# Designing a minibinder for a bacterial DUF1858 domain

How can a helix hold on to a surface that mixes exposed hydrophobic side chains, bare loop backbone and acidic groups? The nonpolar parts offer something to bury, but covering the polar atoms between them costs hydration that the binder has to repay. That was the problem posed by this site on a bacterial DUF1858 domain-containing protein.

Target sequence: MINKDIYIEDFVNEYPFSVKYLMEKGIKCIMCGEPIWGTLEEAAKEKSFDDEKINEFVKELNEIANN

Starting binder, 94 residues: SMEERKLAINLAAVSIAASLVRKAERAIKKAGGDPKAKQRIISNARDLMRDGLNVLRDVARELGVDPKDVLSDARINRIVDSGTDYLEKKAAAQ

Structure prediction before any mutation:
Amino acid sequence: MINKDIYIEDFVNEYPFSVKYLMEKGIKCIMCGEPIWGTLEEAAKEKSFDDEKINEFVKELNEIANN
Amino acid sequence: SMEERKLAINLAAVSIAASLVRKAERAIKKAGGDPKAKQRIISNARDLMRDGLNVLRDVARELGVDPKDVLSDARINRIVDSGTDYLEKKAAAQ
């Protein structure tokens, strides 16, 4: 189960779809050399996403991971 | 494919740096308010990130990936400087 406090390092190593998802949503572009320290929530807040949007990301991510 | 190799090397690079930054962050929290200890921790993490990324660049070359495509000097500097800056912000916030 993916939570908003997952460290991005763990997220990208445990979920192969995460790299493309982060890029497409504008959270992180690993191919651009953007750093992956910190949590999913921290990265999203750095990009000015609010709590409601972050919760939507987490819900969508869990739907992808379970299907 | 070459694109999959490039992605793998980029992911490895940011993962190496993130692992070192994570360990340094924990050490900074344990150092409390000792500014000399925190600065030493940050300096060590910076050096280790650079060393590890240089090794990864050599590995990429041996695997047939042009290092300039994935780990140019500029990109290594960006990763290392970004990690150092993150750690400095964490040290200042405690």

The binder met the target with helices 1 and 3. Each variant was compared with the parent sequence, meaning the best design up to that point. All structures and changes in binding described here came from a prediction model, and none was measured.

## 1. V14→A

Trimming V14 to alanine in the binder's helix 1 gave a predicted gain. Valine had packed against target I36, and alanine kept that contact with less bulk. The smaller side chain may have let the helix settle more comfortably against the target loop, and alanine also suits helices better than β-branched valine does. A14 was carried forward.

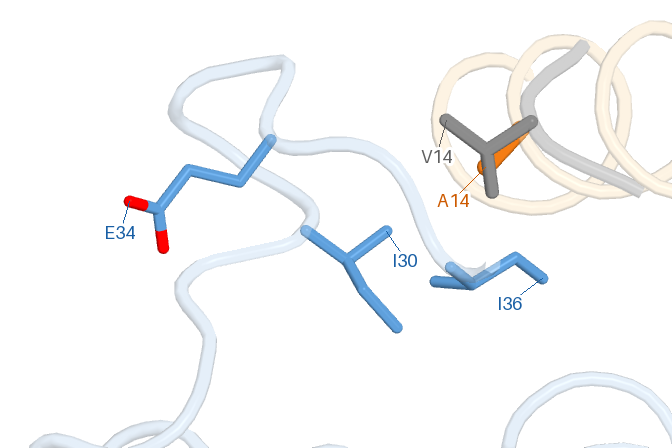
V14→A beside target I30, E34 and I36, with the old side chain in gray, the new one in orange and target residues in blue. The close-ups each come from a single predicted structure, whose polar contacts are dashed; the text goes by what most predictions agree on, which may be fewer bonds.

## 2. L7→Y

L7→Y, near the start of helix 1, was computed to be unfavorable. Leucine had rested on target M31, while tyrosine reached both M31 and V19. However, binder N10 and L11 lost their packing on target I30, and binder S19 lost a backbone hydrogen bond with target E9. The ring seems to have bought its extra contact by displacing the rest of the helix, so L7 stayed.

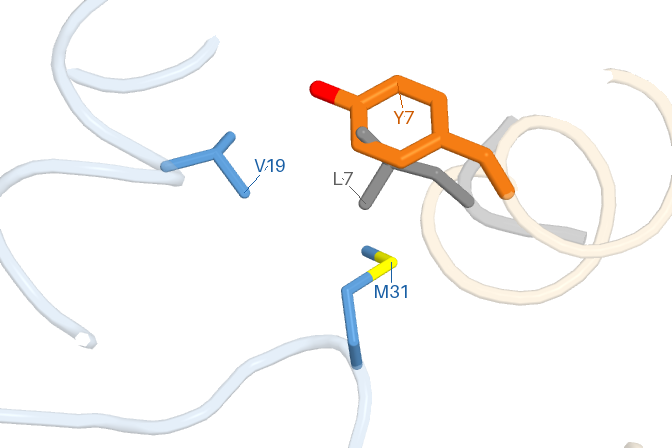
L7→Y with target V19 and M31.

## 3. N10→S + R75→N

With N10→S + R75→N, the binder was less likely to bind, by the model. In the parent sequence, N10 on helix 1 packed against target I30 and M31, while R75 on helix 3 hydrogen-bonded to the backbone of target C32 and lay against G33. The variant could not be placed reliably. Both shorter side chains may have fallen short of this stretch, but their effects could not be separated. Neither was kept.

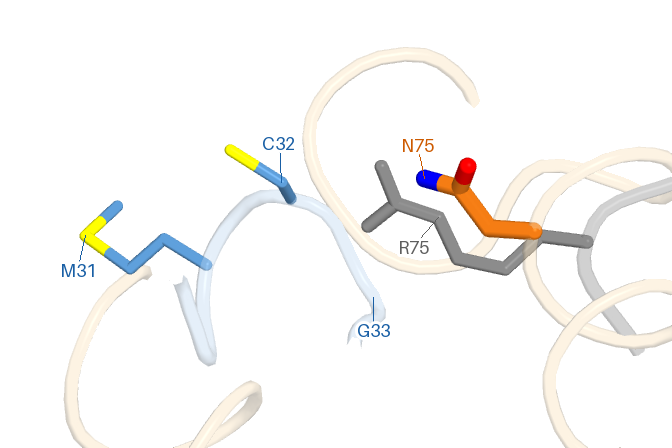
R75→N near target M31, C32 and G33.

## 4. L11→R + G83→L

The pair L11→R + G83→L was predicted to be severely damaging and was dropped. Binder L11 had packed on target I30, and G83 in helix 3 had only grazed target W37. No dependable bound structure emerged. Arginine could have brought a charge into a nonpolar patch, or leucine could have crowded the tryptophan, and both may have contributed.

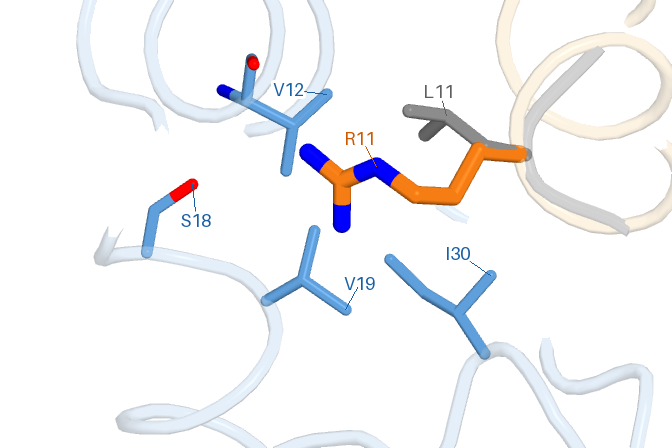
L11→R, with the variant laid onto the earlier design's pose, near target V12, S18, V19 and I30.

## 5. R22→Q

R22→Q in helix 1 produced a predicted loss. The arginine had packed on target Y7 and formed salt bridges with target E9 and D10. With glutamine, the model was unsure where the binder belonged. A neutral amide cannot make salt bridges, and in this background there was perhaps nothing to make up for them. The parent sequence kept R22.

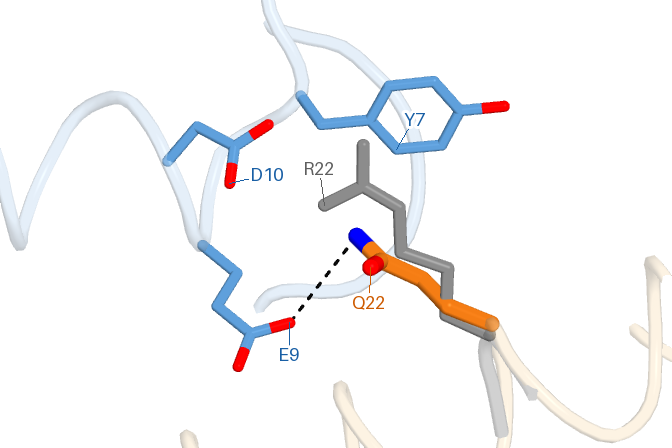
R22→Q beside target Y7, E9 and D10.

## 6. G83→A

G83→A was computed to be unfavorable and was not retained. The binder's glycine made only glancing contact with target W37, and the alanine variant had no well-defined binding arrangement. Alanine normally stabilizes a helix relative to glycine, so the likelier problem was space for the tryptophan. That reading also fits the earlier variant containing L83.

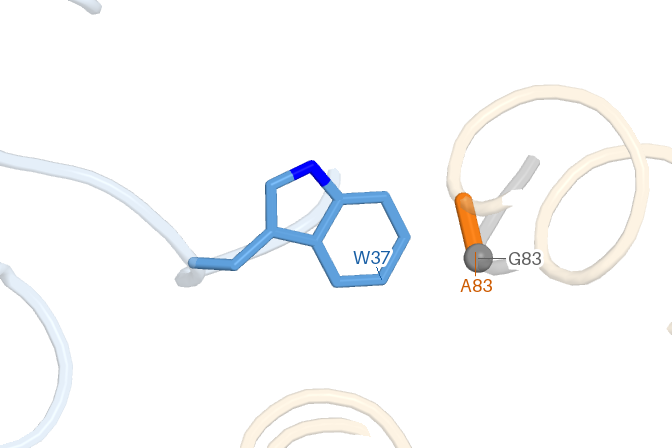
G83→A next to target W37.

## 7. A18→M + R22→N

Together, A18→M + R22→N in helix 1 were predicted to be advantageous. A18 had contacted target E9, I36 and W37, and methionine kept all three while adding P35. N22 still packed on target Y7, but made a hydrogen bond to E9 in place of the two salt bridges.

The neighbors shifted too. Binder N10 traded target I30 for C32 and G33, and L11 picked up M31. Binder A14 left target I36, and S19 lost its backbone hydrogen bond with E9.

Flexible methionine may have filled space that alanine left empty, although neither mutation was tested alone. A positive charge at binder position 22 was evidently dispensable in this combination. Both mutations entered the parent sequence.

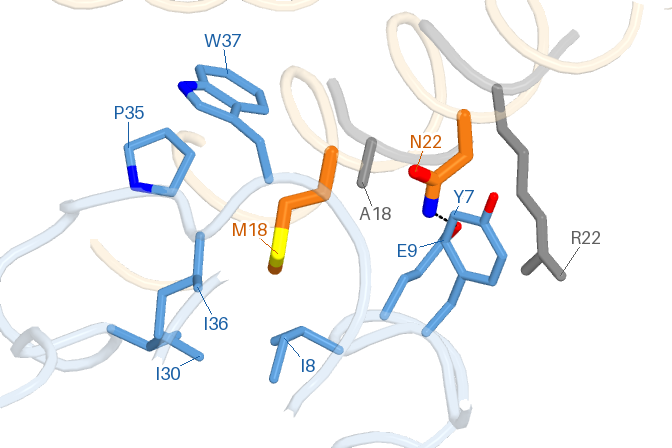
A18→M + R22→N among target Y7, I8, E9, I30, P35, I36 and W37.

## 8. K29→I

K29→I, toward the end of helix 1, was predicted to be tolerated, with essentially no change. Lysine had hydrogen-bonded to target Y7, whereas isoleucine made no lasting contact. Such a peripheral bond competes with water and was probably worth little. With no advantage to the swap, K29 remained.

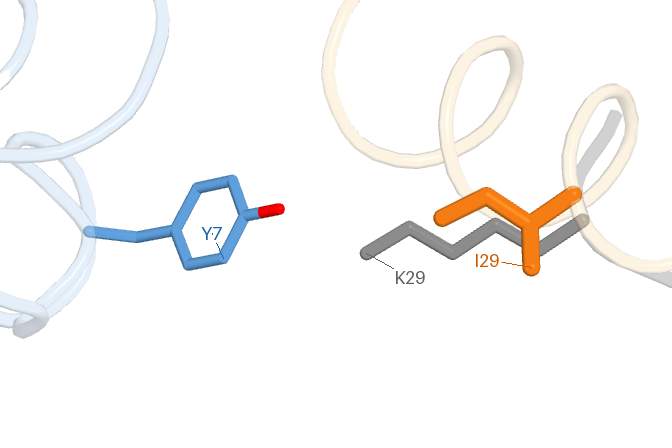
K29→I near target Y7.

## 9. N10→Y

N10→Y brought a large predicted loss. The binder's asparagine had hydrogen-bonded to the backbone of target M31 and packed against M31, C32 and G33. Tyrosine retained only the packing on C32. A compact amide can lie close to a turn and satisfy its backbone, which a rigid ring apparently could not do here. N10 was kept.

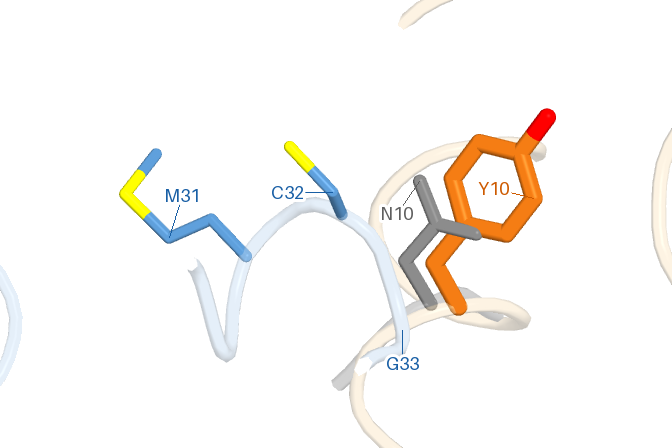
N10→Y against target M31, C32 and G33.

## 10. A14→K + S19→A

A14→K + S19→A, both in helix 1, left the binder much less likely to bind, by the model. A14 had by now settled against target G33 and P35, while S19 only brushed target E9. The variant yielded no trustworthy complex. A long, charged lysine in alanine's snug position was the more obvious suspect, but a cost from losing the serine could not be excluded. Both were discarded.

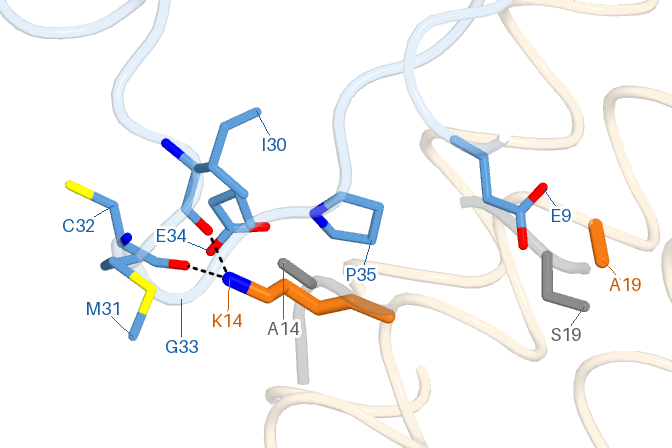
A14→K + S19→A with target E9 and the stretch from I30 to P35.

## 11. E25→D + I79→M

The combination E25→D + I79→M was computed to be unfavorable. On helix 1, D25 preserved the glutamate's hydrogen bond to target Y7 but not its packing on that residue. On helix 3, M79 contacted target P35 as isoleucine had, and binder R75 gained packing and a backbone hydrogen bond with target G33.

The contacts alone did not settle the cause. Aspartate's shorter reach and weaker helix preference were possible costs, as was methionine's flexibility. Neither mutation was adopted.

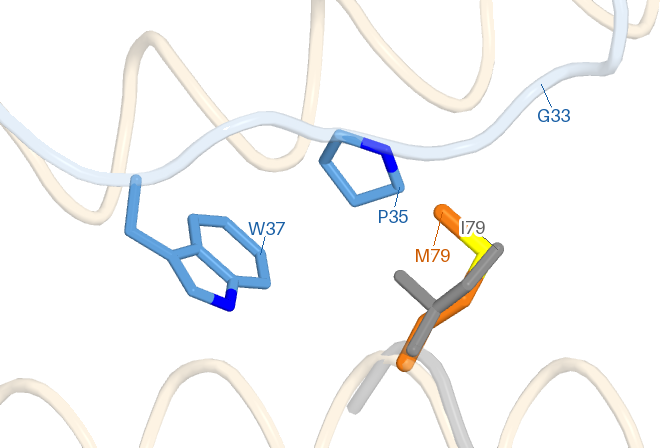
I79→M near target G33, P35 and W37.

## 12. L11→Y

L11→Y in helix 1 gave a large predicted gain. Tyrosine packed against target I30 and M31, exactly the partners leucine had, so the identity of the contacts did not explain the difference. The broad ring may have covered those nonpolar side chains more completely, and aromatic rings often pair well with methionine sulfur. Y11 joined the parent sequence.

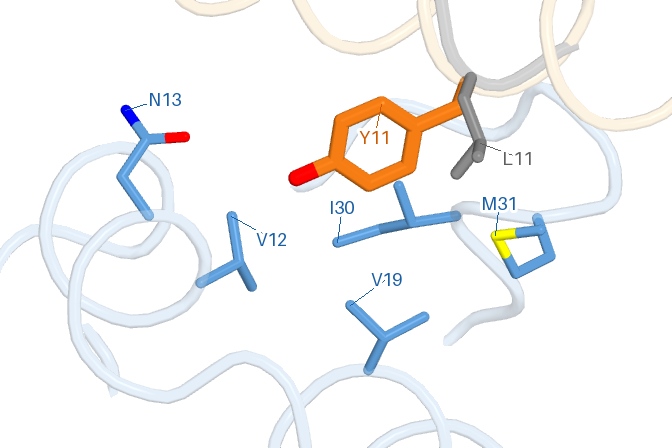
L11→Y among target V12, N13, V19, I30 and M31.

## 13. M18→Y

M18→Y was predicted to be highly damaging. The binder's methionine had nestled among target E9, P35, I36 and W37, and with tyrosine the model found no convincing way to dock the binder. This space had accepted both alanine and methionine, which suggests room for a slender, adaptable chain but not for a wide, rigid ring. M18 stayed.

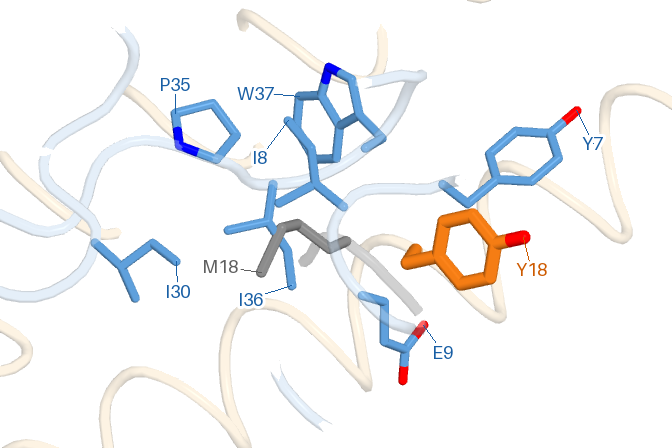
M18→Y surrounded by target Y7, I8, E9, I30, P35, I36 and W37.

## 14. N54→R

N54→R was computed to be roughly neutral. This position lay on the binder's helix 2, and neither residue made a persistent contact with the target. Binder M18 picked up packing on target I30, with no evident benefit. The added charge was presumably too remote to matter, and N54 was left in place.

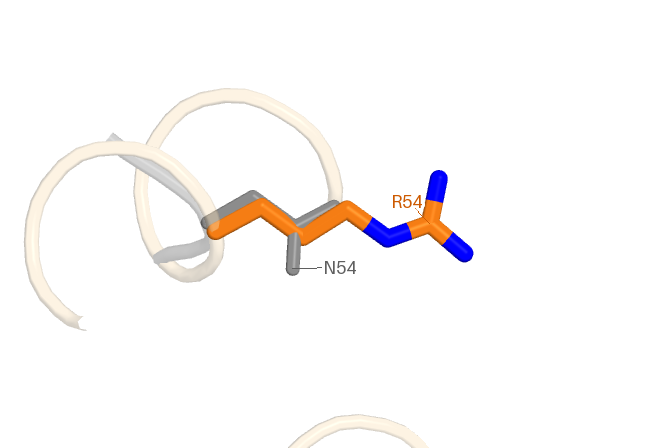
N54→R, with no target residue close enough to be drawn.

## 15. Y86→Q

Y86→Q on helix 3 resulted in a predicted loss. Tyrosine had covered target W37 and G38, whereas glutamine reached only W37. On helix 1, binder E25 and K29 also lost their contacts with target Y7. The ring may have both shielded the tryptophan and helped set the angle of the whole binder. Y86 was retained.

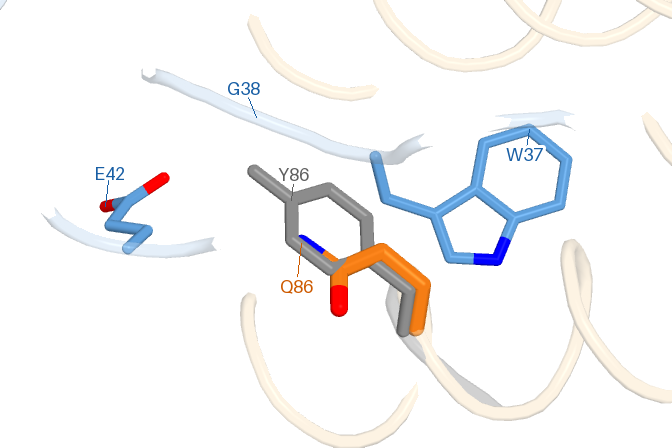
Y86→Q beside target W37, G38 and E42.

## 16. A14→Q

A14→Q was computed to be strongly unfavorable. Alanine had packed on target G33 and P35, while glutamine packed on E34 and P35 and hydrogen-bonded to the backbone of I30 and G33. Binder R26 and R78 gained salt bridges with target D10 and E34, respectively, and R75 gained a hydrogen bond to the G33 backbone.

Against that, binder N10 lost its packing on target C32 and G33, and A17 came off P35. The longer side chain probably pried the helix from the loop, and the new polar contacts did not repay the lost fit. This agreed with alanine also faring better than valine and the lysine-containing variant. A14 was kept.

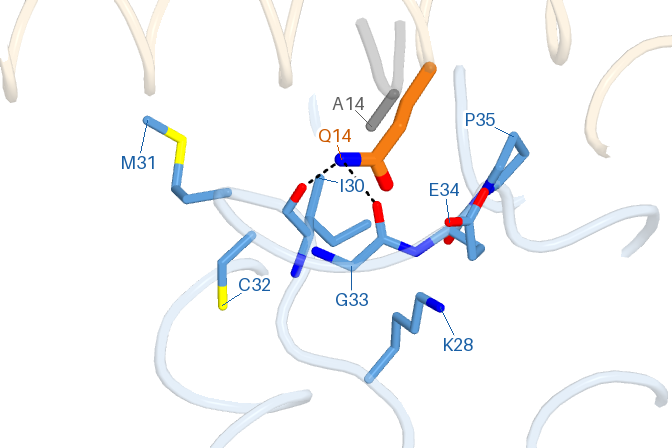
A14→Q with target K28 and the stretch from I30 to P35.

## The resulting design

The best design was variant 12, carrying L11→Y + V14→A + A18→M + R22→N. It was far more likely to bind than the starting design, by the model, and its interface was predicted with confidence.

Final binder: SMEERKLAINYAAASIAMSLVNKAERAIKKAGGDPKAKQRIISNARDLMRDGLNVLRDVARELGVDPKDVLSDARINRIVDSGTDYLEKKAAAQ

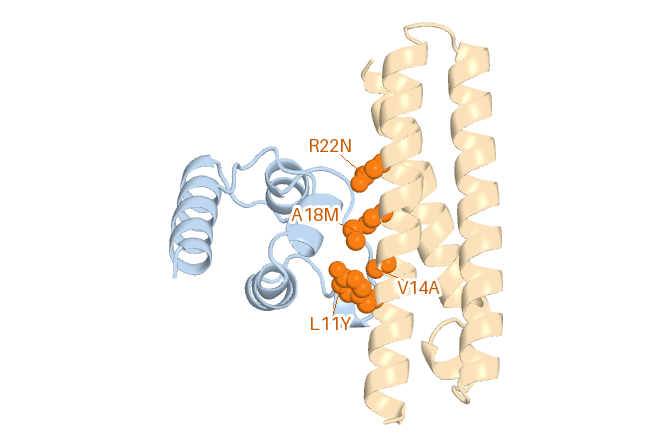
The whole final complex, with the target in pale blue, the binder in pale orange and the side chains that differ from the start as orange spheres.

## What this target wants from a binder

The predictions favored a close fit along the target's I30 to G38 stretch. On the binder's helix 1, that meant an aromatic residue at 11 over target I30 and M31, alanine at 14 against G33 and P35, and a compact amide at 10 to bond with the M31 backbone. Flexible methionine at 18 was favored together with N22, which engaged target Y7 and E9. Leucine was preferred to tyrosine at 7.

Target W37 was surrounded by binder A17, M18, V21, S82 and Y86, and the model preferred a ring at 86 and glycine at 83. Binder R75, I79 and K90 added contacts with target C32, P35 and E42, respectively, though none was tested alone. Positions 29 and 54 were indifferent to the mutations tried.

The predictions argued against tyrosine at binder positions 10 and 18, anything larger than alanine at 14, and added bulk at 83. They also warned against accepting new hydrogen bonds or salt bridges at the price of close packing on the target loop.